User: The target is a glutathione S-transferase from a flowering plant: MAGAAEDMKVLGTKQSMFRQRVVWALKLKGVEYEFIEEDLVHKSSLLLALNPVHKKVPVLVHDGKPIAESKIILEYIDETWKERPLLPEDPRERANARFWAAFIDDKLMEASKKAFVSTGDDRAKAMESTMEGLKLLEQELQGKKYFSGDDGIGYLDIVAGWVAYWFQFIEEIGGFQVMESTKFPCLDAWIKNFLQVPSVEQSLPSPDELRNVFGAIRMAMQMK

The starting minibinder is: DDEIEERAKRVAAYLGDFLDEDELEEFLEHIEKKLQRSEDARSSGDPDDAMSPDDFDFAAELHDYIIEFMEKGDFPFRRRR

A model of the two together, with the target as the first chain:
Amino acid sequence: MAGAAEDMKVLGTKQSMFRQRVVWALKLKGVEYEFIEEDLVHKSSLLLALNPVHKKVPVLVHDGKPIAESKIILEYIDETWKERPLLPEDPRERANARFWAAFIDDKLMEASKKAFVSTGDDRAKAMESTMEGLKLLEQELQGKKYFSGDDGIGYLDIVAGWVAYWFQFIEEIGGFQVMESTKFPCLDAWIKNFLQVPSVEQSLPSPDELRNVFGAIRMAMQMK
Amino acid sequence: DDEIEERAKRVAAYLGDFLDEDELEEFLEHIEKKLQRSEDARSSGDPDDAMSPDDFDFAAELHDYIIEFMEKGDFPFRRRR
């Protein structure tokens, strides 16, 4: 109770998949925090002081000291509170988790974003790239309940979490479909299992909020 | 009006979180073309091809907020890692 307001602040926006990673990690660790919502259009002097290099959210403030970049924040949280590890202890398994985390953000998210914003041949190409990325992620998941094993979600599951929740709205509003349960049975099962984890379920933004965000973007792009 | 401005500001913030700078510039060009087409349709063409007044105002406000955002400093167009 006292520790969260005292020592821990998370700067971000309520609908951000990247802020959500930090929230999930803190909940899994049982660490309380104060959420400070930022206006990304008119960034506060607080944000500019705390992350002057990238001037981005999320930012975790712990004992008055800022840490930026969601994946870096995840590792900081995992190293600071060692109970309930998010990353495996074995160095090879840690390297594998980081490899796939980078793939998810650098390749899969980029392809998904292009599929959402593009038309014609560019859109078709982006959809194909998204499908190829999902196939690779499906293979990595085979034989496991979660990316982090059978005992619970961990670092890679948290990084991949946008695939479980935000991606459905990207597809719905973008008017395309690449995630099909018959093509990706392991991912389909993982999505259902991930979204039922209490710390995940309790902190998801509402479907209507996400539909409103993506819908407004799509409508502006498709205005006559 | 204040509701349209507030919506445009929020959507601009969502776009800044979702799109990088190059993608935002492409989006701005897209909006600029639609605004121009709507004005052309209204003044000399078929007014049924023009945007509704509310849609036009929203697009214009969104456009202005994104430009202001890009001019005033760092723009959070890159995905966080």

Where does it sit?

Reply: The structures are modelled, so every effect on binding is a prediction, not a measurement. The binder's three helices cover a largely hydrophobic stretch of the target from Val213 to Met223, a helix carrying Lys113, and loops around Gln15 and Asp39.

User: The starting design is our template. What about histidine in place of the binder's Val11, with valine in place of Phe69?

Reply: Val11 rests against the target's Ala216, and Phe69 against its Leu40 and Lys43. This candidate comes out behind in the prediction. It has no reliable pose, so the cause is uncertain, though either edit could cost hydrophobic contact.

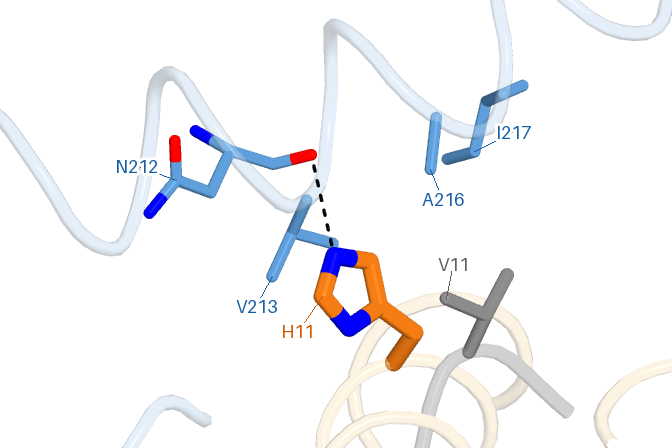
Histidine in place of Val11 near target Val213, Ala216 and Ile217, with the old side chain gray, the new one orange and target residues blue. These views use one predicted model apiece and draw its polar contacts as dashes; the text counts only contacts that most of the models share.

User: Glutamate in place of Leu19, and asparagine in place of Arg81?

Reply: Leu19 lies against the target's Lys113, while Arg81 has no lasting contact. Predicted binding is weaker. The binder's placement is uncertain, leaving no contacts to explain why.

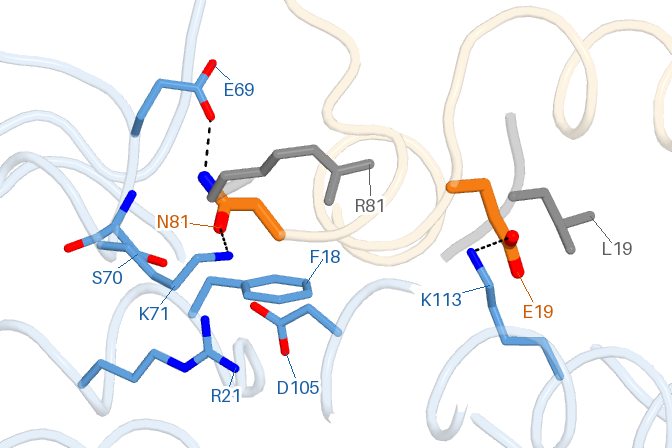
Asparagine in place of Arg81 and glutamate in place of Leu19, with target residues including Glu69, Asp105 and Lys113.

User: Lysine in place of Pro76, and leucine in place of Arg80?

Reply: Both sit in the binder's tail without steadily touching the target. The pair is predicted to be harmless but no gain, so the template stays. The pose shifts, with Leu80 grazing target Glu69 and binder Phe77 meeting target His54. These tail positions probably contribute little.

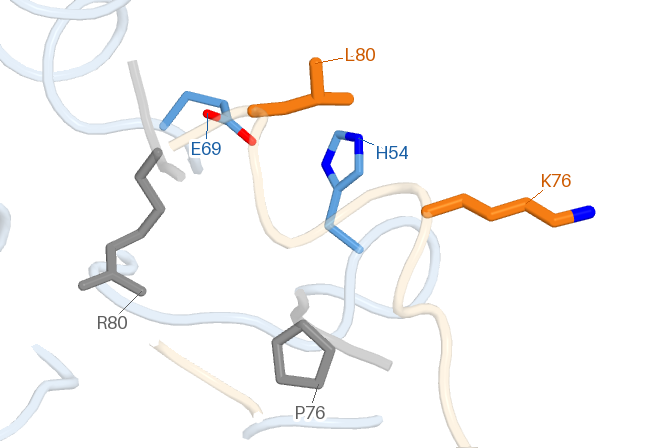
Leucine in place of Arg80 and lysine in place of Pro76 near target His54 and Glu69, with the old binder laid onto the new pose.

User: Arginine in place of Glu6, and asparagine in place of Ala13?

Reply: Both are in the first helix, where Glu6 has no steady partner and Ala13 only brushes the target's Leu40 and Val41. Predicted affinity rises sharply, and this becomes the template. Asn13 hydrogen-bonds to target Asp39 and the backbone of Leu40, while binder Lys9 gains a hydrogen bond to target His42. Arg6 stays out of steady contact, so the amide anchoring this loop is the likelier cause, though the edits are not tested separately.

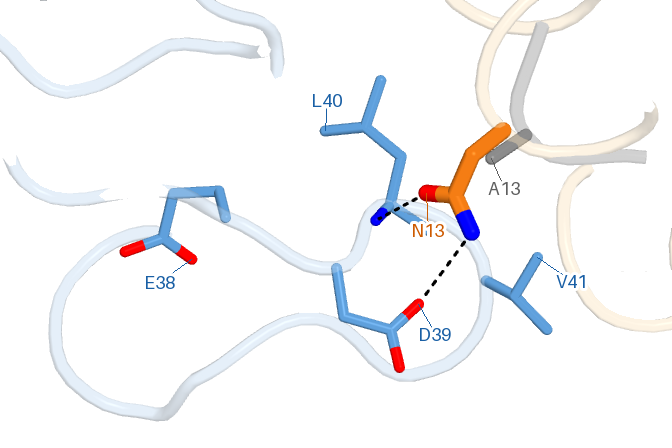
Asparagine in place of Ala13, beside target Asp39, Leu40 and Val41.

User: Glutamate in place of Asp17?

Reply: Asp17, in the first helix, touches and hydrogen-bonds to the target's Ser16. The modelled interface deteriorates. Glu17 keeps that bond and reaches target Thr13 and Leu40, but binder Leu19 and Glu23 lose their packing against target Val117 and Lys113. The charge is unchanged, so the extra length may nudge the binder away from that helix.

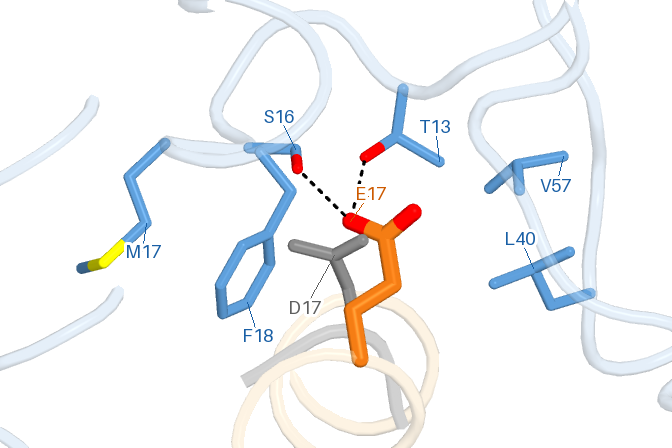
Glutamate in place of Asp17, with target Thr13, Ser16 and Leu40.

User: Asparagine in place of Tyr14?

Reply: Tyr14, also in the first helix, nestles against the target's Gln15, Val213 and Phe214. Predicted binding is much weaker. No dependable pose emerges, but a small polar amide probably cannot replace a ring against this mostly hydrophobic surface.

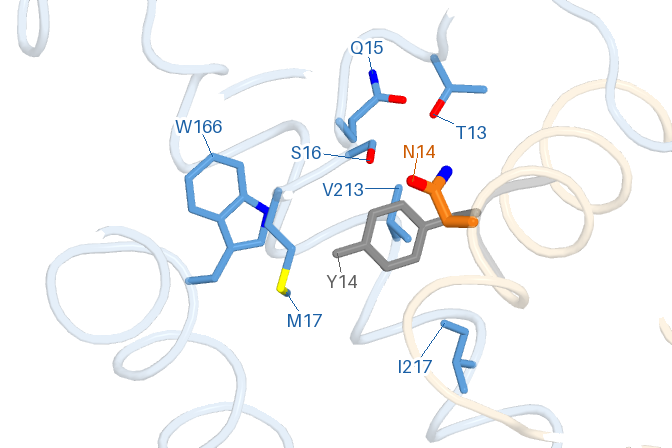
Asparagine in place of Tyr14, among target Gln15, Trp166, Val213 and Ile217.

User: Phenylalanine in place of Lys34, and tyrosine in place of Glu71?

Reply: Lys34, in the second helix, lies along the target's Met223 and hydrogen-bonds to its backbone. Glu71, in the third, skims target Lys43 and Lys55. Predicted affinity falls steeply. Phe34 touches target Gln222 and Met223, but its ring cannot donate that bond, and Tyr71 finds no steady partner. Binder Lys9 also loses target Val41 and His42. The lost hydrogen bonds may matter, though neither edit can be singled out.

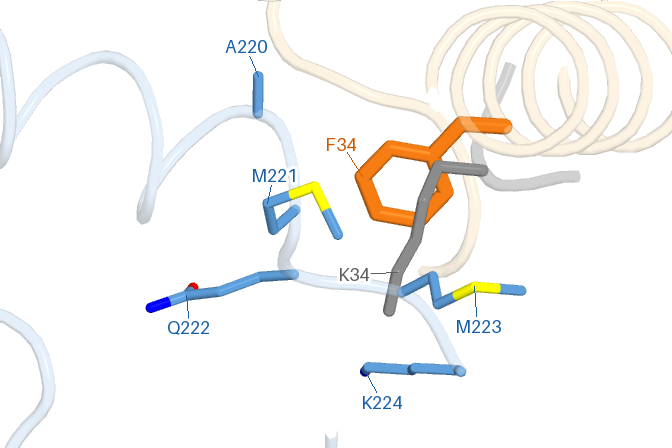
Phenylalanine in place of Lys34, beside target Gln222 and Met223.

User: Leucine in place of Ala12, and methionine in place of Asn13?

Reply: Ala12 just reaches the target's Val41, and Asn13 bonds to its Asp39 and Leu40. The candidate comes out far behind in the prediction, with no trustworthy pose. Methionine cannot reproduce the amide's hydrogen bonds, a plausible cause, although leucine might also crowd the loop.

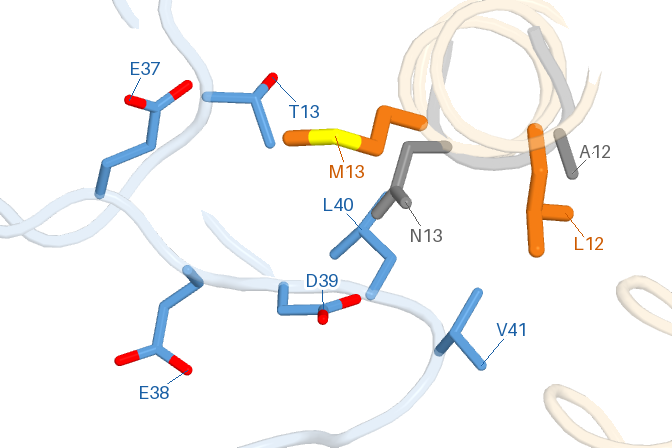
Methionine in place of Asn13 and leucine in place of Ala12, near target Asp39, Leu40 and Val41.

User: Methionine in place of Arg7, and glutamine in place of Glu68?

Reply: Arg7, in the first helix, grazes the target's Met219. Glu68, in the third, touches target Val41 and hydrogen-bonds to His42. Predicted binding is about the same, and the template stays. Gln68 keeps both contacts, suggesting that the charge is dispensable. Met7 meets target Ala216, perhaps offset by binder Leu19 leaving target Val117.

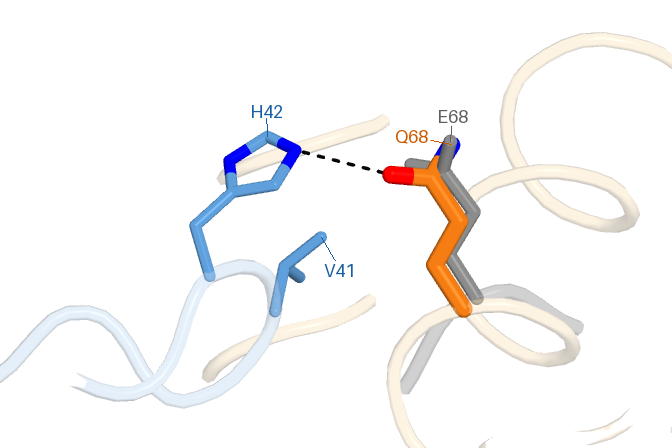
Glutamine in place of Glu68, with target Val41 and His42.

User: Aspartate in place of Leu19, and tryptophan in place of Glu68?

Reply: Leu19 leans on the target's Lys113 and Val117, and Glu68 engages its Val41 and His42. The modelled interface deteriorates badly, and the binder cannot be placed reliably. Both candidates with an acid at position 19 lose, hinting that it prefers a nonpolar residue. Each carries another edit, however, and here tryptophan may be too bulky.

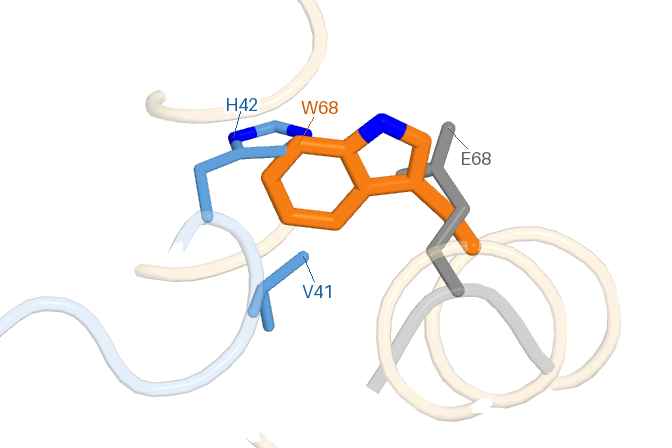
Tryptophan in place of Glu68 near target Val41 and His42, with the candidate laid onto the template's pose.

User: Tryptophan in place of Phe18?

Reply: Phe18 ends the first helix among the target's Met17, Lys113, Ile170 and Phe214, with its backbone hydrogen-bonded to Lys113. The edit is predicted to be helpful and joins the template. Trp18 keeps all of this and adds target Phe116, so the larger ring probably fills the pocket more fully.

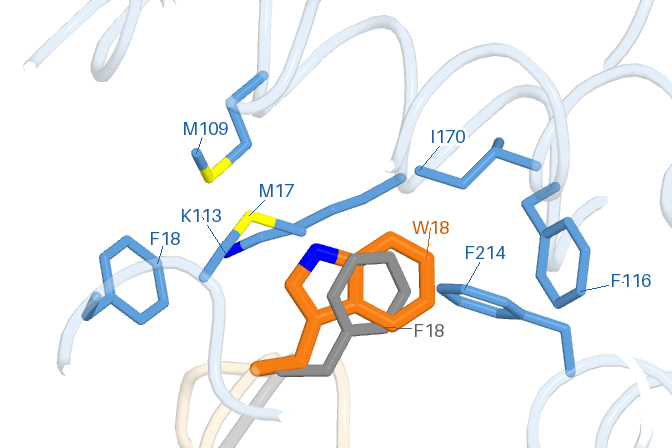
Tryptophan in place of Phe18, among target Met17, Lys113, Phe116, Ile170 and Phe214.

User: Phenylalanine in place of both Tyr14 and Tyr65?

Reply: Tyr14 contacts the target's Gln15, Val213 and Phe214, while Tyr65, in the third helix, contacts its Val41. Predicted binding is stronger, and both edits carry forward. Phe14 adds target Trp166 and Ile217, and Phe65 stays on Val41. The hydrophobic pocket at position 14 may prefer a ring without a hydroxyl, although either edit could contribute.

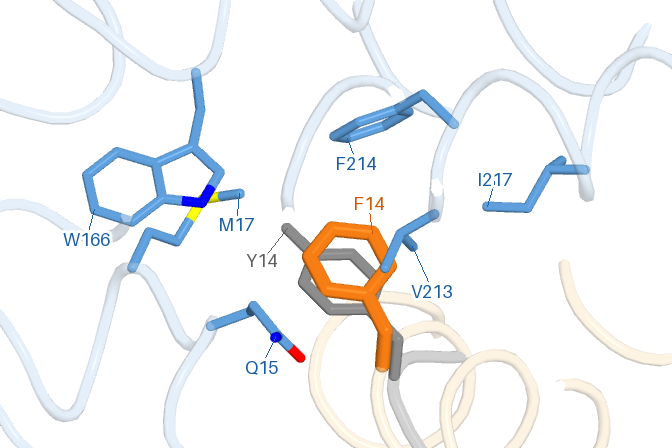
Phenylalanine in place of Tyr14, among target Trp166, Val213, Phe214 and Ile217.

User: Proline in place of Asn13, and leucine in place of Phe58?

Reply: Asn13 holds the target's Asp39 and Leu40, and Phe58, in the third helix, covers its Ala216 and Met219. Predicted affinity falls a long way. The pose shifts, Pro13 keeps only packing against Leu40, and Leu58 retains only Met219. Binder Lys9 also loses its salt bridge to target Asp39. Proline removes the hydrogen bonds and may distort the helix, while the smaller leucine may add to the loss.

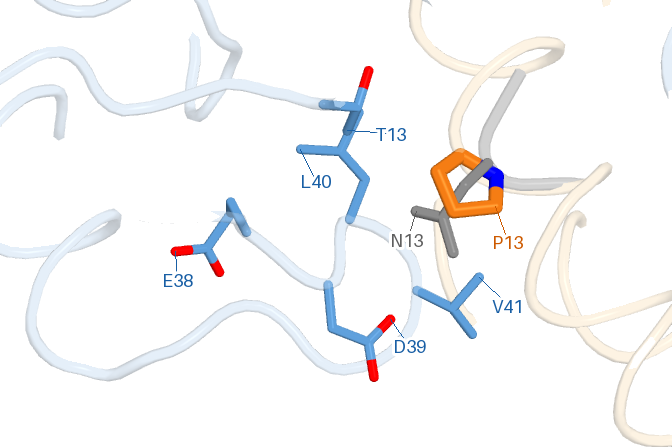
Proline in place of Asn13, beside target Asp39 and Leu40.

User: Arginine in place of Phe27, and glycine in place of Asp55?

Reply: Phe27, in the second helix, presses on the target's Ile217 and Met221, and Asp55, in the third, on its Met219. The pair is predicted to be very harmful. Arg27 keeps Met221 and bonds to the backbone of target Val117 but leaves Ile217, and Gly55 has no steady contact. A charge probably suits this hydrophobic patch poorly, and glycine may also loosen its helix.

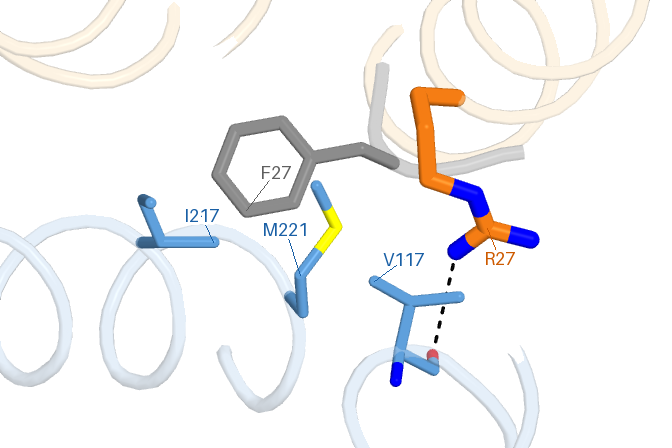
Arginine in place of Phe27, with target Val117, Ile217 and Met221.

User: Isoleucine in place of Gly16, and methionine in place of Leu19?

Reply: Gly16, in the first helix, hardly reaches the target's Leu40, and Leu19, in the following loop, rests on its Lys113. This candidate comes out ahead in the prediction and becomes the template. Ile16 packs against Leu40, while Met19 only brushes target Lys113 and Val117. The added packing and a steadier helix without glycine could explain the gain, though methionine's share is unknown.

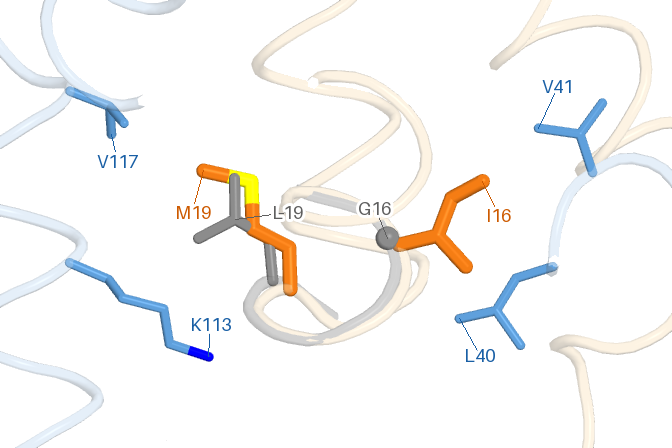
Methionine in place of Leu19 and isoleucine in place of Gly16, with target Leu40, Val41, Lys113 and Val117.

User: Alanine in place of Val11?

Reply: Val11 now sits against the target's Ile217. Predicted binding is weaker, so valine stays. Ala11 only skims target Val213 and Ile217, and small gains at binder Ile16 and Asp17 apparently do not make up for the lost packing.

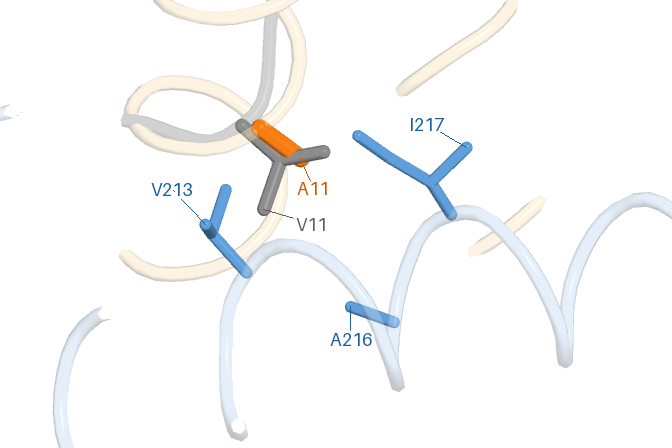
Alanine in place of Val11, near target Val213, Ala216 and Ile217.

User: Which design is best overall?

Reply: The current template, which comes out far ahead of the start in the prediction and has a confidently modelled interface. It carries Arg6, Asn13, Phe14, Ile16, Trp18, Met19 and Phe65: DDEIERRAKRVANFLIDWMDEDELEEFLEHIEKKLQRSEDARSSGDPDDAMSPDDFDFAAELHDFIIEFMEKGDFPFRRRR

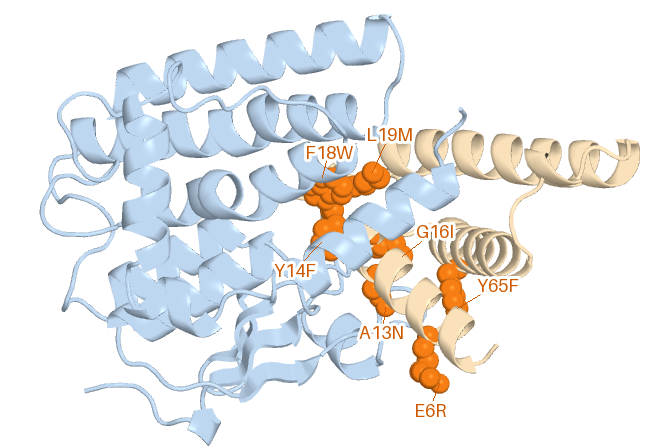
The whole final complex, with the target pale blue, the binder pale orange and side chains that differ from the start as orange spheres.

User: What does this target want from a binder?

Reply: The predictions favor a hydrophobic face on the binder's first helix: phenylalanine at 14 against target Trp166 and Phe214, tryptophan at 18 reaching target Phe116, valine at 11 on target Ile217, and probably isoleucine at 16 on target Leu40. Beside it they favor short polar anchors, with Asn13 bonding to target Asp39 and Leu40, and Asp17 to target Ser16.

Paired edits suggest, less firmly, keeping binder Phe27 and Phe58 on the target's hydrophobic helix, Lys34 for bonds to the backbone just beyond, and glutamate or glutamine at 68 for target His42. The predictions disfavor shrinking the side chain at 11, lengthening it at 17, or putting a small polar residue at 14. Replacing Asn13, adding an acid at 19 and adding a charge at 27 also look risky.